# Minibinder mutations at the surface of a PqqD family protein

The target is a PqqD family protein, with this sequence: MSKVVDITDKLNFEESPKLVIRGELYTVNDSAEAMLKMMAYFDDQPTAKTVVEVYEILFSEEDRNRINALKLNFQDLTTIIKAAMDLVRGADDDEESPS

Starting minibinder: MRRVARFARDMIRDLRRARYDPGYFRFLALITRPNALSNIAEAERAGGDVAERLERAHRLILRAIERHARGDMRGFQEDIREARRIVRSIL

A model of the two together, with the target as the first chain:
Amino acid sequence: MSKVVDITDKLNFEESPKLVIRGELYTVNDSAEAMLKMMAYFDDQPTAKTVVEVYEILFSEEDRNRINALKLNFQDLTTIIKAAMDLVRGADDDEESPS
Amino acid sequence: MRRVARFARDMIRDLRRARYDPGYFRFLALITRPNALSNIAEAERAGGDVAERLERAHRLILRAIERHARGDMRGFQEDIREARRIVRSIL
Repeated sequence: MSKVVDITDKLNFEESPKLVIRGELYTVNDSAEAMLKMMAYFDDQPTAKTVVEVYEILFSEEDRNRINALKLNFQDLTTIIKAAMDLVRGADDDEESPS
Repeated sequence: MRRVARFARDMIRDLRRARYDPGYFRFLALITRPNALSNIAEAERAGGDVAERLERAHRLILRAIERHARGDMRGFQEDIREARRIVRSIL
């Protein structure tokens, strides 16, 4: 007979994190699949293509259209990507402290 | 110069991550490179030695990434520590 184990109580089932930009909510894709794809990118030397692909993984097409409509410069876009990555990686070693 | 100070604080946060998450740090360094160059240029216009310090820290980050790519983990961490020390001196 096959062994059956119920692991439901060992899982967290948390909602995806969100960013607020000028009062609007944007959902960040923190799925296991998204994390696995990004880990593969970070094992290699990153390129400009890597940046585009990470942006496309982190946000849905609908949310990316809304972000692009803000007419942000590149520095602002990288700020958004960094903030999203901080949420996805669990804010390990939260570095918000001044020093 | 407020923009440069904010950038320096962000840079310190990124440099802290390099110790525990060097792959992600390499990505952060890539996506912030245009901003780093812009802030160096702004600091040059302001005068003083802040631009020279930022430029030195930036070169250490680039060397750290190269060292990491060829497996020199000790060299990577040394350059990261020195870059962090330099940027802290700006604040």

All structures and binding effects described here were predicted by computation, and none was measured in the laboratory.

## The binder's second helix

The first variant combined I31D and R88F. In the starting design, which served as the reference, binder Ile31 lay against the target's Val51 and Thr78, while Arg88, in the fourth helix, had no lasting contact. The modelled interaction became much weaker, and the binder could not be placed reliably. A likely cause was the aspartate, since burying a charge beside a valine strips away its water without offering a partner.

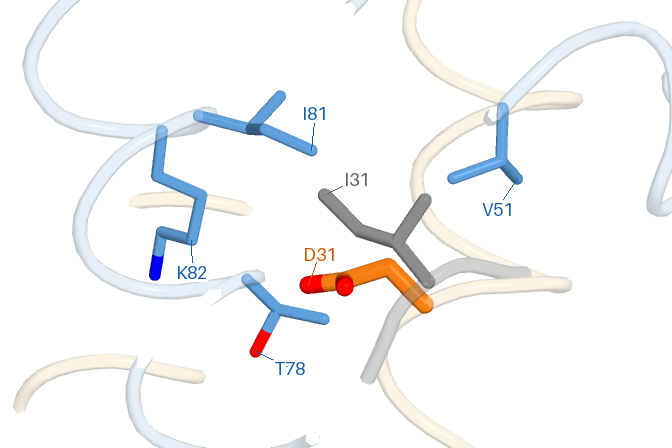
I31D overlaid on the reference pose near target Val51, Thr78, Ile81 and Lys82, with the old side chain gray, the new one orange and target residues blue. These views use one predicted model apiece and draw its polar contacts as dashes; the text follows the consensus of the predictions, so the two can differ.

Next came F27Q and S38K. Binder Phe27 nestled among the target's Phe42, Thr50, Val51, Val54 and Ile81, and Ser38 only grazed target Gln75. This pair greatly weakened the modelled interaction, leaving the pose uncertain. A flexible, polar glutamine was probably a poor substitute for a flat ring in such a hydrophobic pocket.

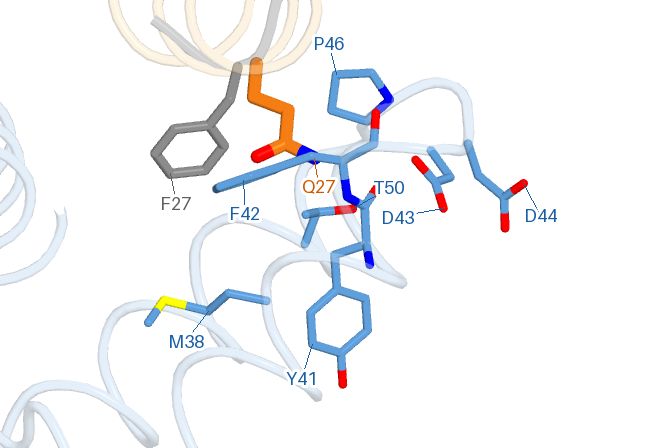
F27Q overlaid on the reference pose near target Phe42, Pro46 and Thr50.

R17M and L30N changed an arginine in the first helix, salt-bridged to target Asp86, and a leucine resting on the target's Pro46 and Thr47. The modelled interaction stayed about level, so the reference was kept. In a shifted pose, Met17 brushed target Arg89, Asn30 still met Pro46, and several neighboring contacts disappeared. Neither the salt bridge nor the leucine seemed essential at this stage.

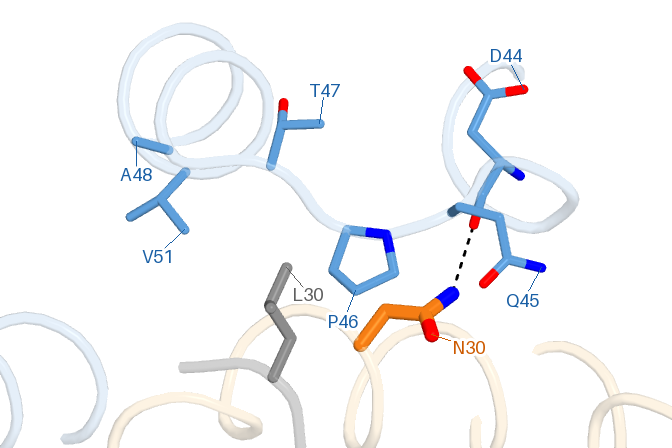
L30N beside target Pro46, Thr47, Ala48 and Val51.

## The first helix and the target's charged residues

R13D, D14E and Y24F were tried together. In the binder's first helix, Arg13 had no regular partner and Asp14 formed a salt bridge with target Lys82; in the second, Tyr24 lay against the target's Phe42, Met85 and Arg89. The modelled interaction weakened, and no dependable pose emerged. The longer acid or the missing hydroxyl may have mattered, as may the new negative charge facing an acidic target.

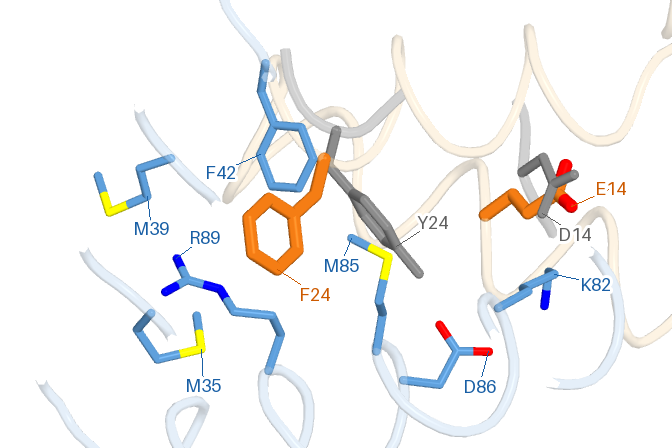
Y24F and D14E with target Phe42, Lys82, Met85, Asp86 and Arg89.

Another variant paired R3F with D14Y, replacing an arginine that skimmed target Gln75 and the aspartate paired with Lys82. The result was a weaker modelled interaction with no settled placement. Tyrosine cannot form that salt bridge, a plausible cost, though R3F may have contributed.

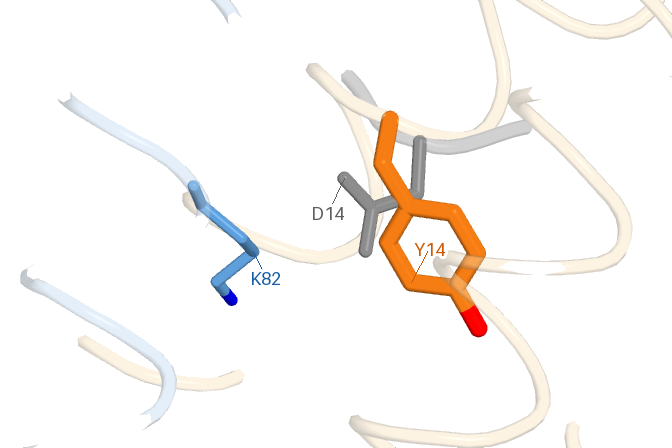
D14Y next to target Lys82.

D10Y, R16A and D21W followed. Binder Asp10 lightly touched target Lys82, Arg16 leaned on target Glu95, and Asp21, in the loop after the first helix, formed a salt bridge with target Arg89. Here too the modelled interaction was weaker and the pose unresolved. Removing acids near the target's basic side chains probably cost some electrostatic attraction.

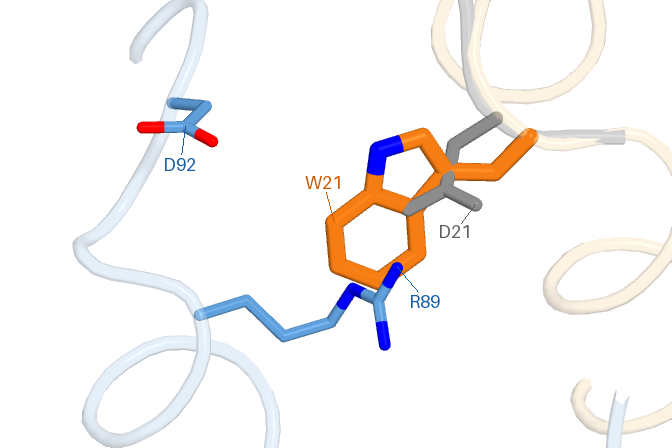
D21W overlaid on the reference pose near target Arg89 and Asp92.

## Around the target's Pro46 loop

Y20D, R26A and L30Y came next. Binder Tyr20 had no persistent contact. Arg26 hydrogen-bonded to target Gln45 and the Asp44 backbone and rested on Pro46, while Leu30 covered Pro46 and Thr47. The modelled interaction was essentially unchanged, and the reference stood. Asp20 found no partner and Ala26 only grazed Pro46, but Tyr30 extended to target Ala48 and Val51, hydrogen-bonding to the Ala48 backbone. A gain at position 30 may have offset a loss at 26.

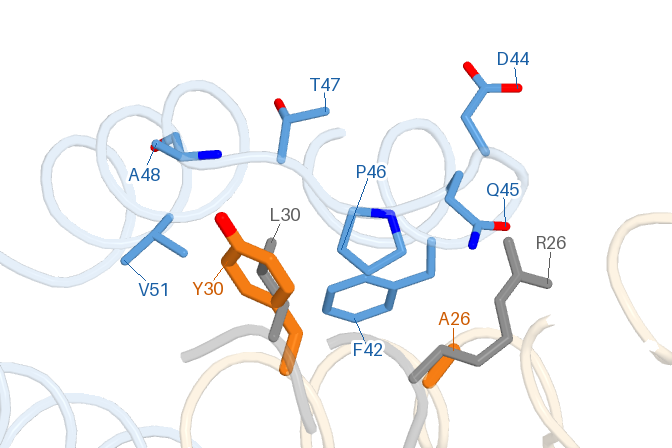
L30Y and R26A along the target loop from Asp44 to Thr47, with Ala48 and Val51.

L30Y was then combined with F7Y and E44Q. Binder Leu30 lay on the same loop, whereas Phe7 and Glu44 did not engage the target. The modelled interaction grew stronger, and this variant became the reference. Tyr30 touched the target's Pro46, Thr47 and Val51 and bonded to the Ala48 backbone; Tyr7 and Gln44 remained unengaged. Binder Arg26 gained a bond to the target's Asp43 backbone, although binder residues 31, 34 and 35 lost contacts. Tyr30, offering both a broad ring and a hydroxyl, was the likeliest contributor, but it was not tested alone.

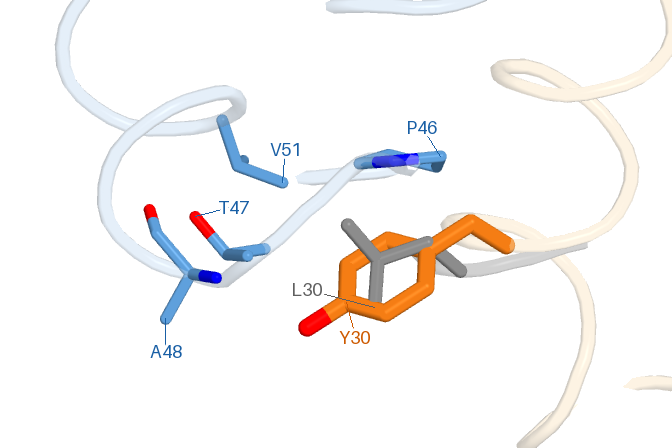
L30Y with target Pro46, Thr47, Ala48 and Val51.

## The hydrophobic center and its rim

D14Q and F27V altered the binder's partner for target Lys82 and the ring in the pocket by target Phe42. The modelled interaction fell sharply, and the binder's position became unclear. Valine is hydrophobic but probably too short to fill the pocket, and glutamine lacks the charge for a salt bridge.

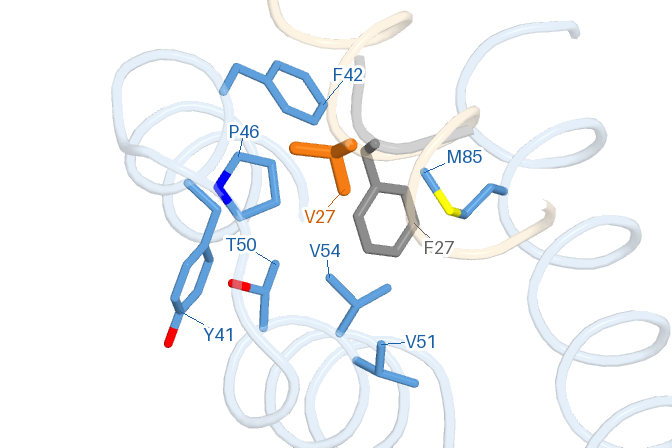
F27V among target Phe42, Thr50, Val51 and Val54.

Y24W, L28A and Y30K all fell in the binder's second helix. Tyr24 met the target's Phe42, Met85 and Arg89, Leu28 lay along Lys82, and Tyr30 covered the Pro46 loop. A far weaker modelled interaction resulted, without a trustworthy pose. Alanine and lysine plausibly gave up too much nonpolar surface, though the effects could not be separated.

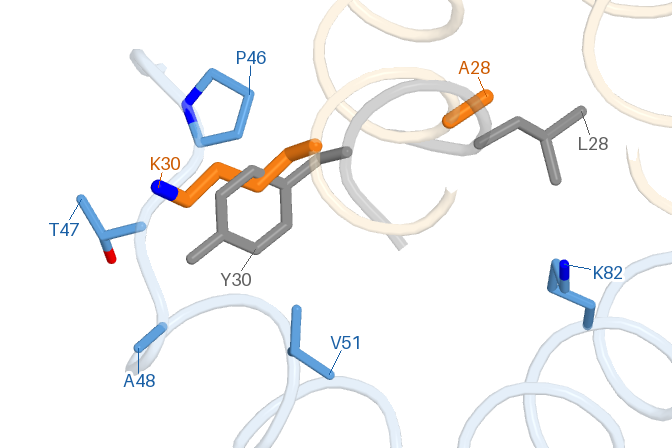
Y30K and L28A near target Pro46, Thr47, Val51 and Lys82.

Y24H and F27Y changed both binder rings that touched target Phe42, keeping them aromatic. The modelled interaction was much weaker, and no clear arrangement was found. The pocket may have had neither room nor a partner for a hydroxyl at 27, and histidine offered a smaller, more polar face at 24.

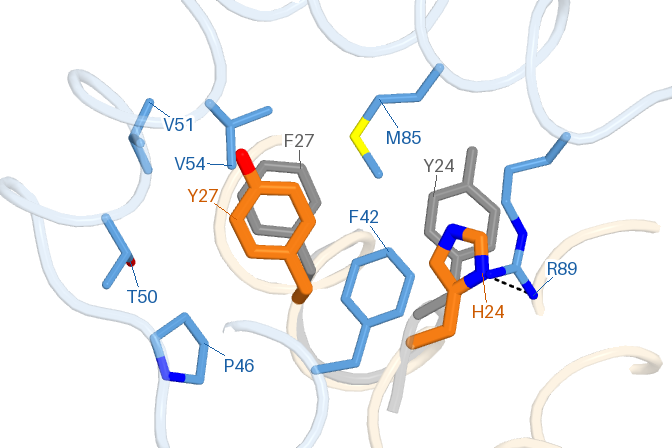
F27Y and Y24H with target Phe42, Val51, Val54, Met85 and Arg89.

The next variant carried R13Y, R26K and I31V. Binder Arg13 was unengaged, while Arg26 rested on target Pro46 and bonded to the backbone of Phe42, Asp43 and Asp44. Ile31 touched target Thr78 and Lys82, with a backbone hydrogen bond to Thr78. These mutations weakened the modelled interaction. Tyr13 and Lys26 made only glancing contacts, and Val31 kept just its packing against Thr78. Lysine retained the charge but probably could not reproduce arginine's spread of hydrogen bonds.

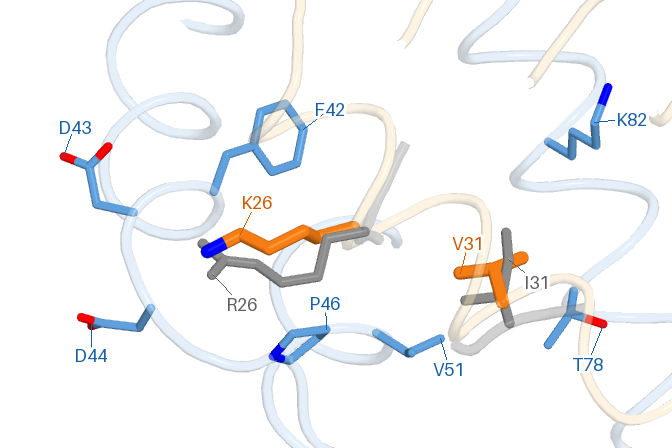
R26K and I31V with target Phe42, Asp43, Asp44, Thr78 and Lys82.

Y20Q and Y30N replaced an unengaged tyrosine in the binder's loop and the tyrosine bonded to target Ala48. The modelled interaction lost strength, and the pose was uncertain. Asparagine had been tolerated in place of Leu30, so the cost here may have come from surrendering tyrosine's longer reach.

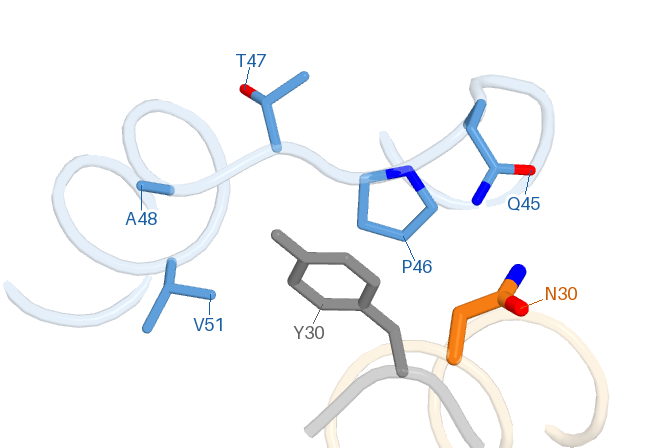
Y30N beside target Pro46, Thr47, Ala48 and Val51.

## The target's tail and the helix bearing Thr78

R16Y, L28Y and I31T were introduced together. Binder Arg16 now only skimmed target Glu95, Leu28 lay on Lys82, and Ile31 met Thr78 and Lys82. The modelled interaction held roughly steady, so the reference remained. Tyr16 settled on Glu96, Ser97 and Pro98 in the target's tail, Tyr28 added Met85 and a hydrogen bond to Asp86, and Thr31 kept Thr78. The pose shifted, bringing binder Tyr7 to target Gln75 and Asp76. Possibly offsetting these gains, binder Asp14 approached the like-charged target Asp86, and Arg26 lost its bond to Asp43.

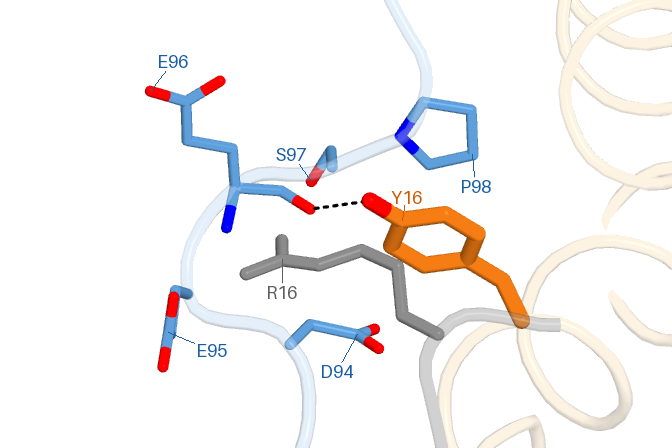
R16Y beside target residues Asp94 to Pro98.

Y24W and I31V were then paired, at the binder positions facing target Phe42, Met85 and Arg89, and Thr78 and Lys82, respectively. The modelled interaction strengthened, making this the new reference. Trp24 kept the tyrosine's partners, and Val31 touched target Phe74 and Thr78. The binder shifted so that Tyr7 lay on target Gln75 and hydrogen-bonded to Asp76, although Asp14 again neared Asp86. Both mutations had appeared in weaker variants, so their effects seemed to depend on the accompanying changes.

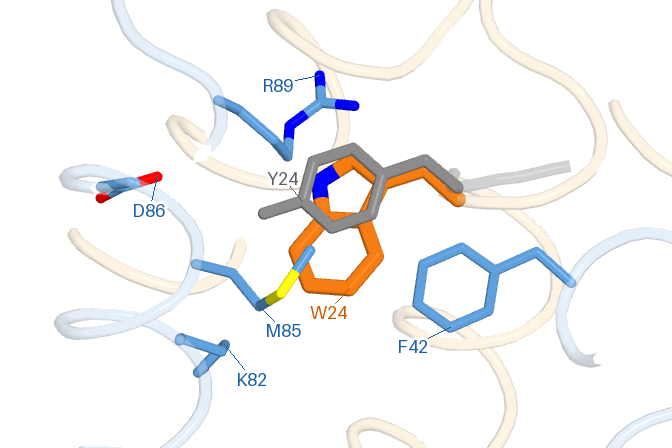
Y24W with target Phe42, Met85 and Arg89.

R16K, R19Y and N35W came next. Neither binder arginine had a stable contact in this reference, but Asn35 lay against target Phe74 and Gln75 and hydrogen-bonded to Thr78. The modelled interaction became far weaker. Lys16 grazed target Glu96, Tyr19 found no partner, and Trp35 only brushed Gln75. As the pose moved, binder Tyr7 lost its contacts and Phe27 exchanged target Ile81 for Met85. Tryptophan was probably too bulky for a site suited to a small polar side chain.

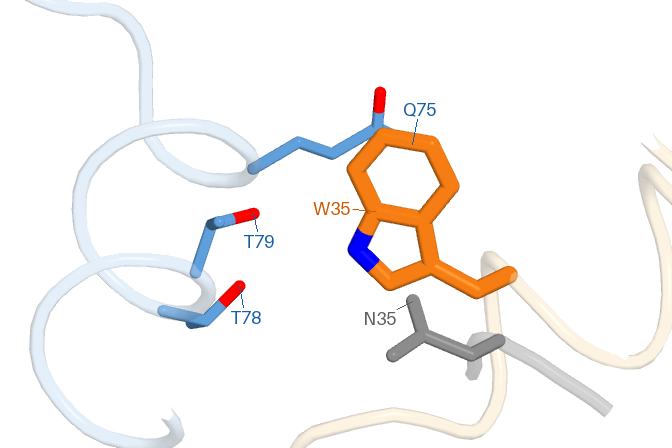
N35W near target Gln75, Thr78 and Thr79, with the earlier binder overlaid on the new pose.

W24Y and V31I restored earlier residues, alongside D49E in the binder's third helix. Trp24 had touched target Phe42, Met85 and Arg89, Val31 had touched Phe74 and Thr78, and Asp49 had no partner. The modelled interaction got stronger, and the variant became the reference. Tyr24 kept the same neighbors, while the longer Ile31 also reached target Val51 and Lys82, perhaps filling the space better. Yet only D49E separated this sequence from the first improved reference, and Glu49 made no lasting contact, so the contacts did not fully explain the gain.

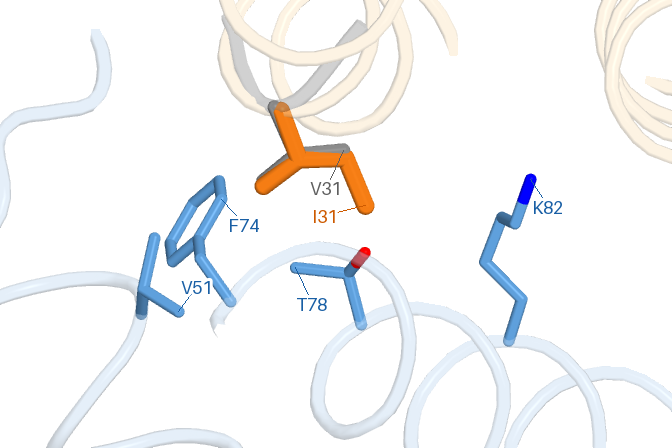
V31I among target Val51, Phe74, Thr78 and Lys82.

## The interface as a whole

That variant was the best overall. It carried F7Y, L30Y, E44Q and D49E, and its modelled interaction was far stronger than the starting design's, with a confidently predicted interface.

Final minibinder: MRRVARYARDMIRDLRRARYDPGYFRFLAYITRPNALSNIAEAQRAGGEVAERLERAHRLILRAIERHARGDMRGFQEDIREARRIVRSIL

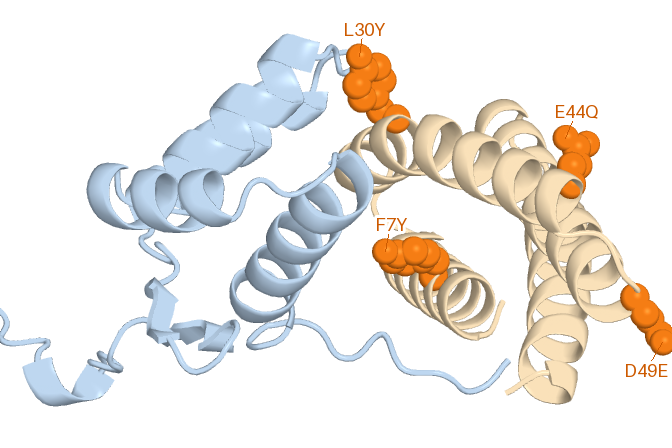
The final complex, with the target pale blue, the binder pale orange and side chains that differ from the start as orange spheres.

Because mutations always came in groups, the preferences at single positions remain inferences. The predictions favor a binder whose second helix places Phe27 in the hydrophobic pocket by target Phe42, Val51 and Val54. Around it, they favor a large aromatic at 24, a branched nonpolar residue at 31, and Tyr30 reaching the target's Ala48 backbone.

At the rim, the favored binder residues are polar: Arg26 for the target backbone near Phe42, Asn35 for Thr78, Tyr7 for Asp76, and Asp14 and Asp21 for Lys82 and Arg89. The predictions argue against shrinking Phe27 or making it more polar, burying a charge at 31, putting a bulky ring at 35, and giving up those aspartate salt bridges.